# Fitting a nanobody to a DUF306 domain

An arginine, long and positively charged, extends from a strand of the target, a DUF306 domain-containing protein from Neoroseomonas. The binder is a nanobody (VHH) of 117 residues. Every structure and binding effect described here is computed, and nothing has been measured.

Target sequence: MPLSRRSAMLACLALTAAPAAFAQAPSNLSGHWRTDAIGAARLPATPHPDITFGAEGRAYGSSGCSRFMGGFTLDGAALRFDPIAGTRMACEPPAMEVEQRFLDALAAVRGWRLEGPALLLTDGTGATVLRLLRAEAG

Starting nanobody: QVQLVESGGGLVQSGDSLRLSCTASGRTFSLFLMGWYRQAPGKRRELVADIYFDGIAYYADSVKGRFTISRDNTKDTVYLQMNSLKPEDTAVYYCNAADLGLGIQYWGKGTQVTVSS

Structure prediction before any mutation:
Amino acid sequence: MPLSRRSAMLACLALTAAPAAFAQAPSNLSGHWRTDAIGAARLPATPHPDITFGAEGRAYGSSGCSRFMGGFTLDGAALRFDPIAGTRMACEPPAMEVEQRFLDALAAVRGWRLEGPALLLTDGTGATVLRLLRAEAG
Amino acid sequence: QVQLVESGGGLVQSGDSLRLSCTASGRTFSLFLMGWYRQAPGKRRELVADIYFDGIAYYADSVKGRFTISRDNTKDTVYLQMNSLKPEDTAVYYCNAADLGLGIQYWGKGTQVTVSS
């Protein structure tokens, strides 16, 4: 799914080699982020899920227990993830609980904003469902 | 229909290095999350390291700083460079390929690594 179909992704096909348009995160959203809180609850010391907003509208990372990948679309402050499948490999109950909360939060995301160094992902009512900080390695 | 073939295992002494290789055949390698797992006798299989198609990698705490995972998408091959090996690293090492889009995982048959003190 491209981001806003109206302005950011239109490929002109009047000439032969028009490229396919993909959603691109703006520079202040793109890159690697580590989860600080899910909803109102701060995370335990570990695990801390992470997410990269990568090229071609793909987001991926670690849910703390497993790895995940999914598409996303952007339209200004609106953000939505396509269904995200995670792989559950050798997952222990404490990490599985964090994983479930993280993936549920991603499915609820409808918007984003920055607040100082934090990225806030918000649901359809504007409530914060994920709070993230930039990760250096990424 | 992906087949994974590991190589590079063997018997070495504590402090030695080994490099494992895993070559994939079949579907497009560059879309997989590739990884190495290990299983010591009487223990559960555990993740050692994995690496996304663009090179972002993750490591188990027990190997961080000693092992390095890398991939060459032009050769459909993932590598595990294992430095400063310890007897505790003794295990069968398995290659794993995950197609996250399909939710399917593929496993190699494993290669034995034995580290003597």

Residues are numbered sequentially along each chain, not by an antibody scheme. The arginine is the target's R67, and the binder's L33, D50, Y52 and Y58 gather around it. Both chains have a D50, so ownership matters. Each trial edits the working design, the best one so far, and is compared with it.

## 1. L100->N

Is L100->N, in the binder's CDR3, deleterious to binding of the target? Yes, it is predicted to be severely so. The leucine rests against the target's F68 and M69, whereas the asparagine variant has no reliable modelled placement. An amide is similar in size to leucine but needs hydrogen-bond partners, which a nonpolar patch probably fails to supply. L100 stays.

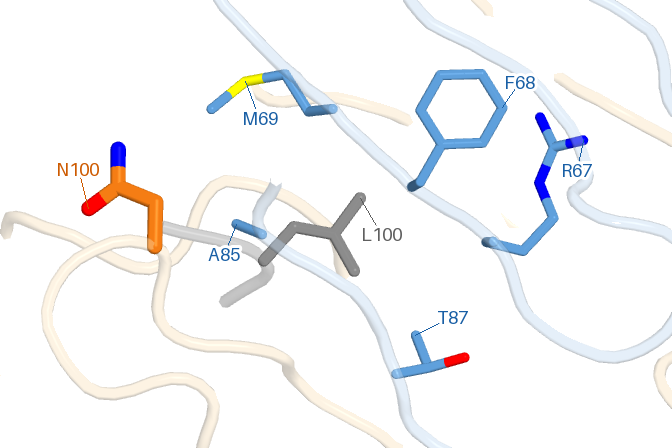
L100->N beside the target's R67, F68 and M69, with the old side chain gray, the new one orange and target residues blue. These views use one predicted model apiece and draw its polar contacts as dashes; a bond that most other predictions lack is treated as absent in the text.

## 2. Y58->F

How would binding shift if the binder took on Y58->F in CDR2? It is predicted to weaken sharply. The tyrosine hydrogen-bonds to the target's D50 and lies against that residue, S62 and R67. Phenylalanine keeps the ring and lacks only the hydroxyl, yet the complex becomes uncertain, which suggests that this hydrogen bond helps fix the binder in place. The edit is dropped.

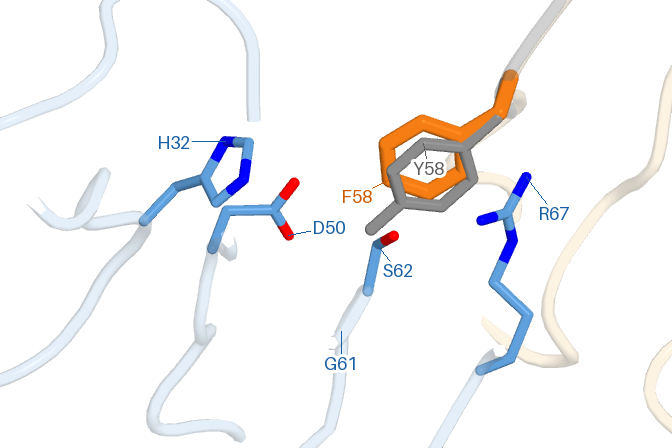
Y58->F, laid onto the earlier design's pose, near the target's D50, S62 and R67.

## 3. L33->W, D50->E and N96->F

Can L33->W in CDR1, D50->E in CDR2 and N96->F in CDR3 be regarded as beneficial together? No, they are predicted to be highly detrimental. The binder's L33 and D50 both touch the target's R67, the aspartate through a salt bridge, while N96 has no lasting contact. The variant finds no dependable position. Larger side chains may crowd the arginine even with the negative charge preserved, but no single edit can be blamed. None is kept.

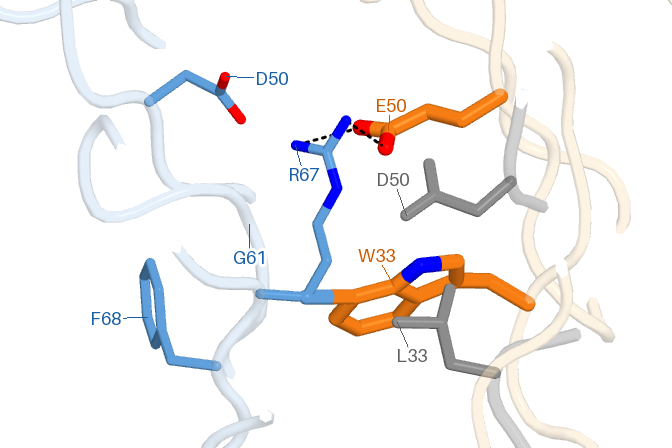
L33->W and D50->E near the target's D50, G61, R67 and F68.

## 4. L33->E, D50->Y and F53->E

Do the binder edits L33->E, D50->Y and F53->E favour binding or disfavour it? The prediction strongly disfavours them. They remove the leucine and the salt-bridging aspartate from beside the target's R67, along with a CDR2 ring that meets the target's R58, Y60 and M69. No trustworthy arrangement emerges. New acids near arginines might look attractive, but charge alone seems unable to replace the original fit. All three are discarded.

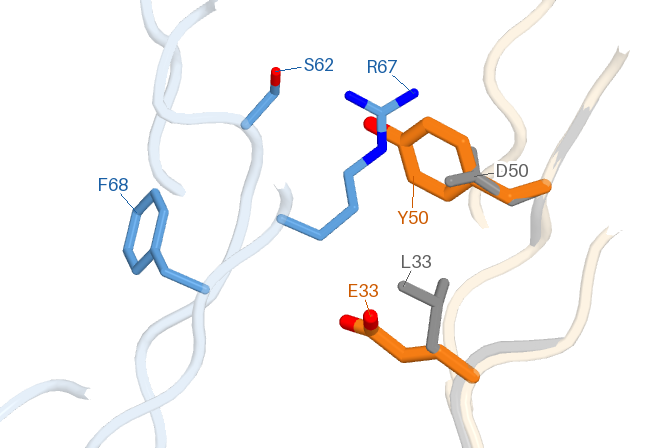
D50->Y and L33->E, laid onto the earlier design's pose, near the target's S62, R67 and F68.

## 5. I56->N

Is I56->N, in the binder's CDR2, deleterious to binding? Yes, the predicted loss is large. The isoleucine only grazes the target's T52, Y60 and G138, yet with asparagine the model cannot settle on a complex. Such light contacts do not explain so large an effect. I56 remains.

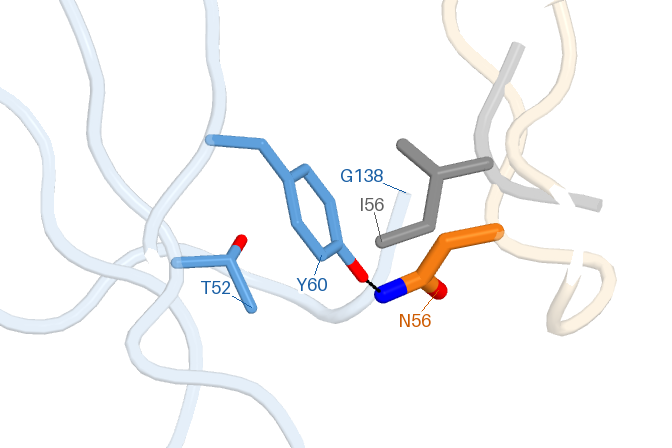
I56->N near the target's T52, Y60 and G138.

## 6. L100->T

How would binding shift if the binder took on L100->T? It is expected to become much weaker. Leucine's contacts with the target's F68 and M69 give way to an uncertain placement. Threonine is shorter and partly polar, so it probably covers this patch poorly, in keeping with the asparagine result. The edit is set aside.

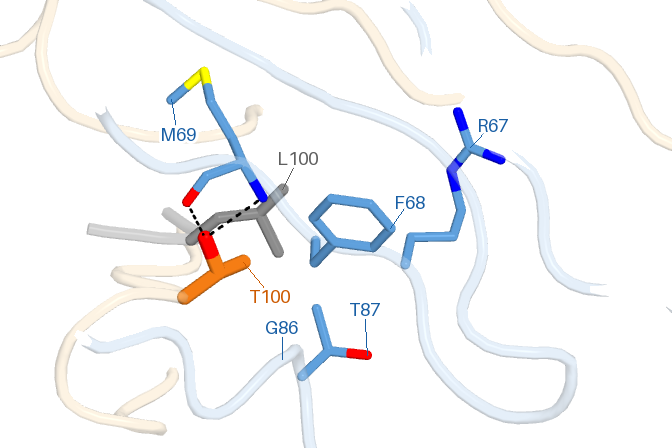
L100->T near the target's F68, M69, G86 and T87.

## 7. Y52->F

Can Y52->F, in the binder's CDR2, be regarded as beneficial for engagement of the target? Yes, it is predicted to be beneficial. The tyrosine sits against the target's Y60, G61 and R67 and hydrogen-bonds to the backbone of G61 and F68. Phenylalanine gives up those bonds but retains the ring contacts.

The lost bonds do not account for a gain. One possibility is that they fail to repay the cost of taking the hydroxyl out of water, leaving the ring as the useful part. F52 joins the working design.

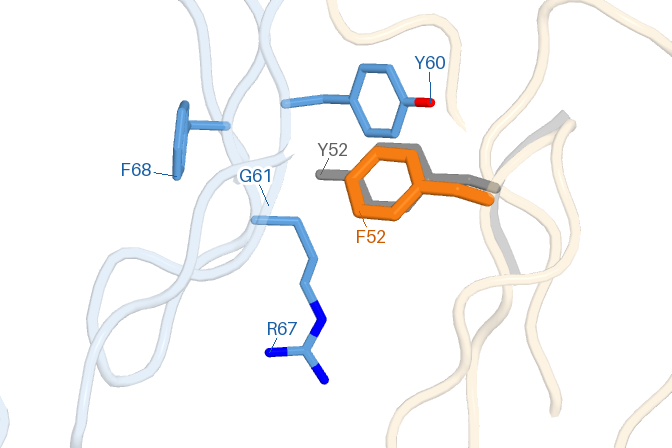
Y52->F among the target's Y60, G61, R67 and F68.

## 8. D50->Y, D54->V and L100->E

Do the binder edits D50->Y, D54->V and L100->E favour binding or disfavour it? They disfavour it heavily in the prediction. In the working design, D50 pairs with the target's R67, D54 in CDR2 hydrogen-bonds to the target's Y60, and L100 meets R67, F68, M69 and G86. The variant cannot be placed with any assurance. Losing the salt bridge, losing the hydrogen bond and putting a charge on a nonpolar patch are all plausible causes. The set is rejected.

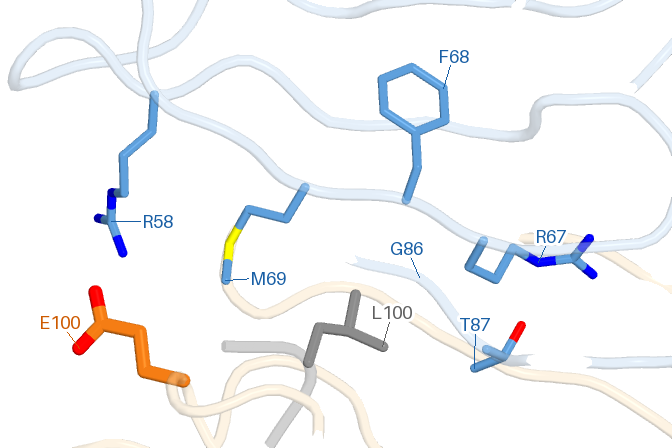
L100->E, laid onto the earlier design's pose, near the target's R67, F68, M69 and G86.

## 9. L31->K

Is L31->K, in the binder's CDR1, deleterious to binding? Yes, markedly so by prediction. The leucine just brushes the target's R58, and the lysine variant has no convincing bound position. Repulsion between the positive charges is a reasonable guess, although the faint original contact offers little evidence. L31 is retained.

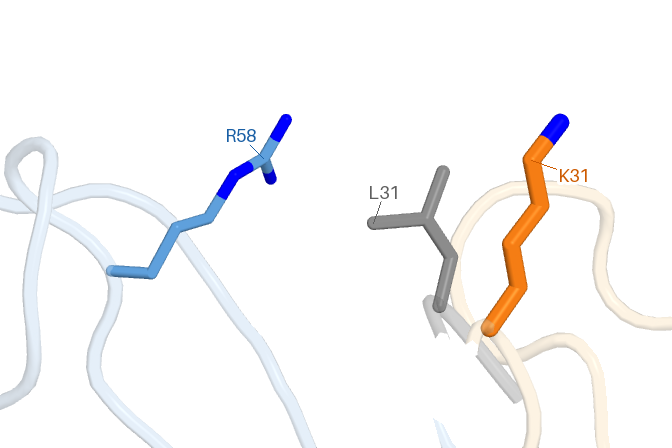
L31->K near the target's R58.

## 10. L100->F

How would binding shift if the binder took on L100->F? It is predicted to strengthen. Phenylalanine preserves leucine's contacts with the target's R67, F68, M69 and G86, and extends to A85 and the loop residue T87. Alongside the asparagine and threonine results, this suggests a patch that rewards broad nonpolar coverage and has room for a ring. F100 is carried forward.

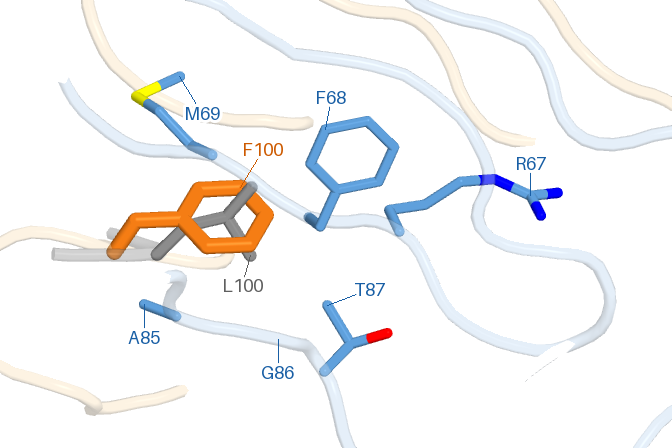
L100->F beside the target's R67, F68, M69, A85, G86 and T87.

## 11. F52->Q

Can the binder edit F52->Q be regarded as beneficial? No, it is predicted to be very detrimental. The ring lies against the target's Y60, G61 and R67, while glutamine leaves the binding arrangement unresolved. Since both tyrosine and phenylalanine support a modelled interface, a flat aromatic face is probably what matters, and a flexible amide cannot provide one. F52 stays.

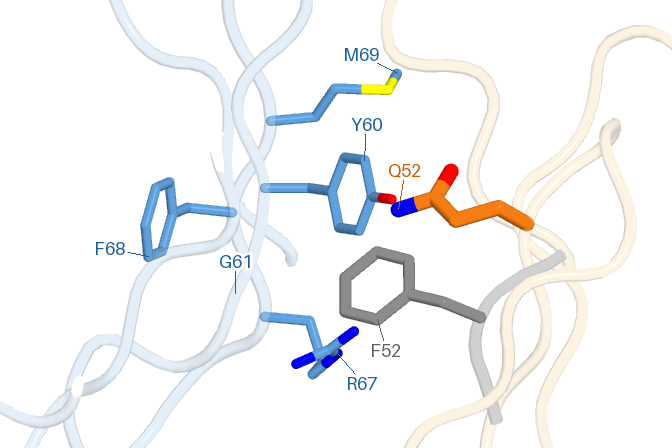
F52->Q near the target's Y60, G61 and R67.

## 12. S30->G, D54->E and I56->R

Do S30->G in CDR1, with D54->E and I56->R in CDR2, favour binding or disfavour it? Together they are predicted to favour it. The binder's position 30 has no persistent contact before or after. E54 maintains the aspartate's hydrogen bond and contact with the target's Y60, and also reaches the backbone of the target's A55. I56, which by now touches the target's H32 and T52, becomes an arginine that lies against H32 and hydrogen-bonds to T52. Meanwhile, the binder's F53 loses contact with Y60.

Longer side chains may reach polar partners that shorter ones miss, which would also fit the earlier result with asparagine at 56. The credit cannot be divided among the edits, and all three enter the working design.

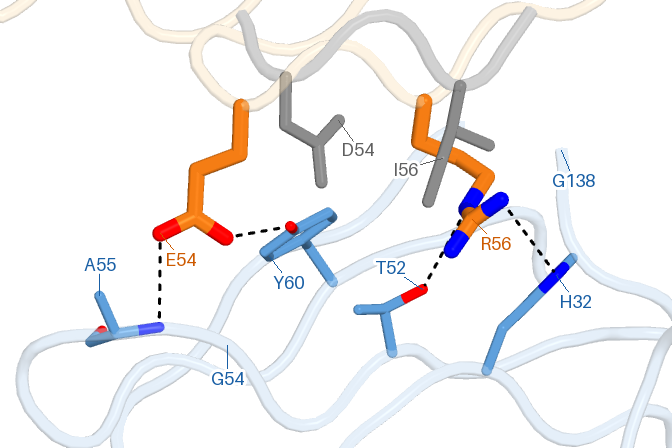
I56->R and D54->E near the target's H32, T52, A55 and Y60.

## 13. Y58->R

Is the binder edit Y58->R deleterious to binding? Yes, the computed setback is large. The tyrosine hydrogen-bonds to the target's D50 and touches D50, G61, S62 and R67. Arginine could in principle pair with that aspartate, but in the model it keeps only the contact with R67, bringing like charges together. The binder's framework L47 also leaves the target's M89, and E54 loses its bond to A55. Repulsion and the missing tyrosine contacts probably unsettle the wider interface. Y58 is kept.

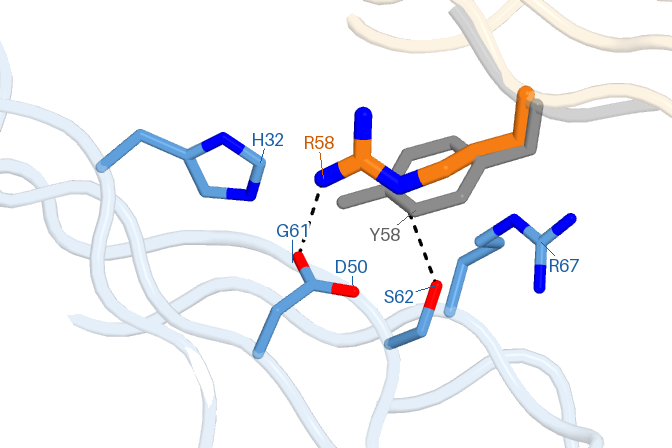
Y58->R near the target's D50, G61, S62 and R67.

## 14. F32->N, Y58->N and F100->Y

How would binding shift if the binder took on F32->N, Y58->N and F100->Y? It is expected to weaken greatly. F32, in CDR1, leans on the target's Y60 and M69, Y58 bonds to the target's D50, and F100 covers the patch around F68 and M69. With two rings removed and a hydroxyl added to the third, no credible complex is predicted. Lost nonpolar contact is a likely factor, but the result cannot show whether Y100 alone would be tolerated. None of the edits is adopted.

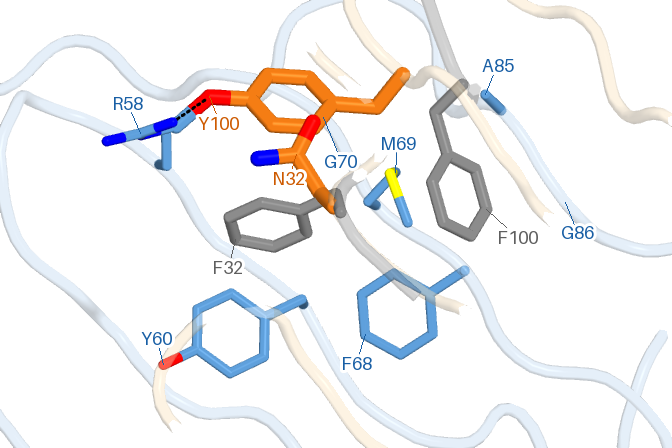
F100->Y and F32->N near the target's Y60, F68, M69, A85 and G86.

## 15. Y58->F

Can Y58->F be regarded as beneficial in the present working design? No, it is predicted to be detrimental, though less so than in trial 2. The ring still touches the target's D50, G61, S62 and R67, but the hydrogen bond to D50 is gone. The binder's R56 forms a salt bridge with that aspartate and gives up its own bond to T52. This rearrangement, or the other edits gathered since, may soften the loss without cancelling it. The tyrosine stays.

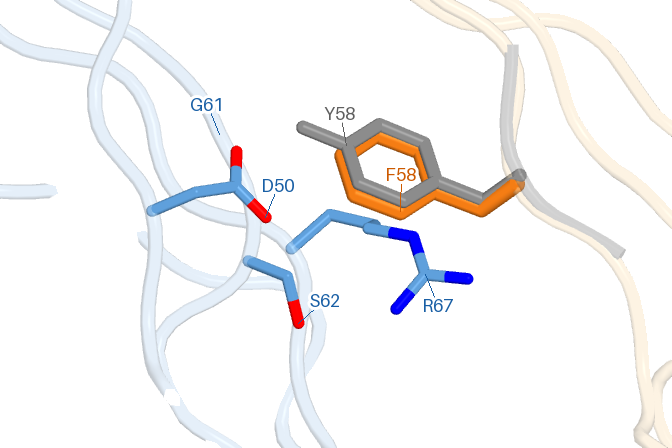
Y58->F beside the target's D50, G61, S62 and R67.

## The resulting design

The best design overall comes from trial 12 and differs from the start by S30->G, Y52->F, D54->E, I56->R and L100->F. It is predicted to bind far better than the starting nanobody, with a confidently modelled interface.

Final nanobody: QVQLVESGGGLVQSGDSLRLSCTASGRTFGLFLMGWYRQAPGKRRELVADIFFEGRAYYADSVKGRFTISRDNTKDTVYLQMNSLKPEDTAVYYCNAADFGLGIQYWGKGTQVTVSS

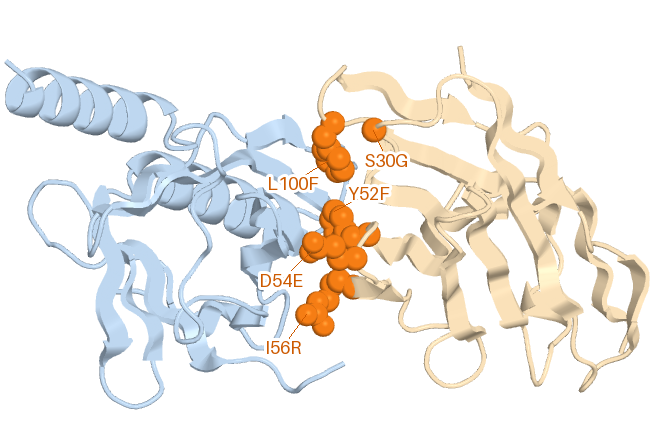
The whole final complex, with the target pale blue, the binder pale orange and the side chains that differ from the start as orange spheres.

## What this target wants from a binder

The predictions favour aromatic rings around the target's R67, each with its own requirement. At binder position 52, plain phenylalanine suits the surface of Y60, G61 and R67. At 100, a large nonpolar ring covers F68 and M69 and reaches A85 through T87. At 58, tyrosine is preferred, apparently because its hydroxyl bonds to the target's D50. The same hydroxyl can thus be dispensable at one position and valuable at another.

The favoured design also keeps the binder's L33 and salt-bridging D50 against R67, F32 against Y60 and M69, and L47 against M89. Its long polar side chains, E54 and R56, reach the target's Y60, A55 and T52. Support for these choices is less direct, since L47 is never varied and the others are present or replaced only as parts of combined edits, apart from the asparagine tried at 56.

The predictions argue against small polar residues at 100, glutamine at 52, asparagine at 56 and loss of the hydroxyl at 58. They also discourage positive charge at binder positions 31 and 58, where it approaches the target's own arginines.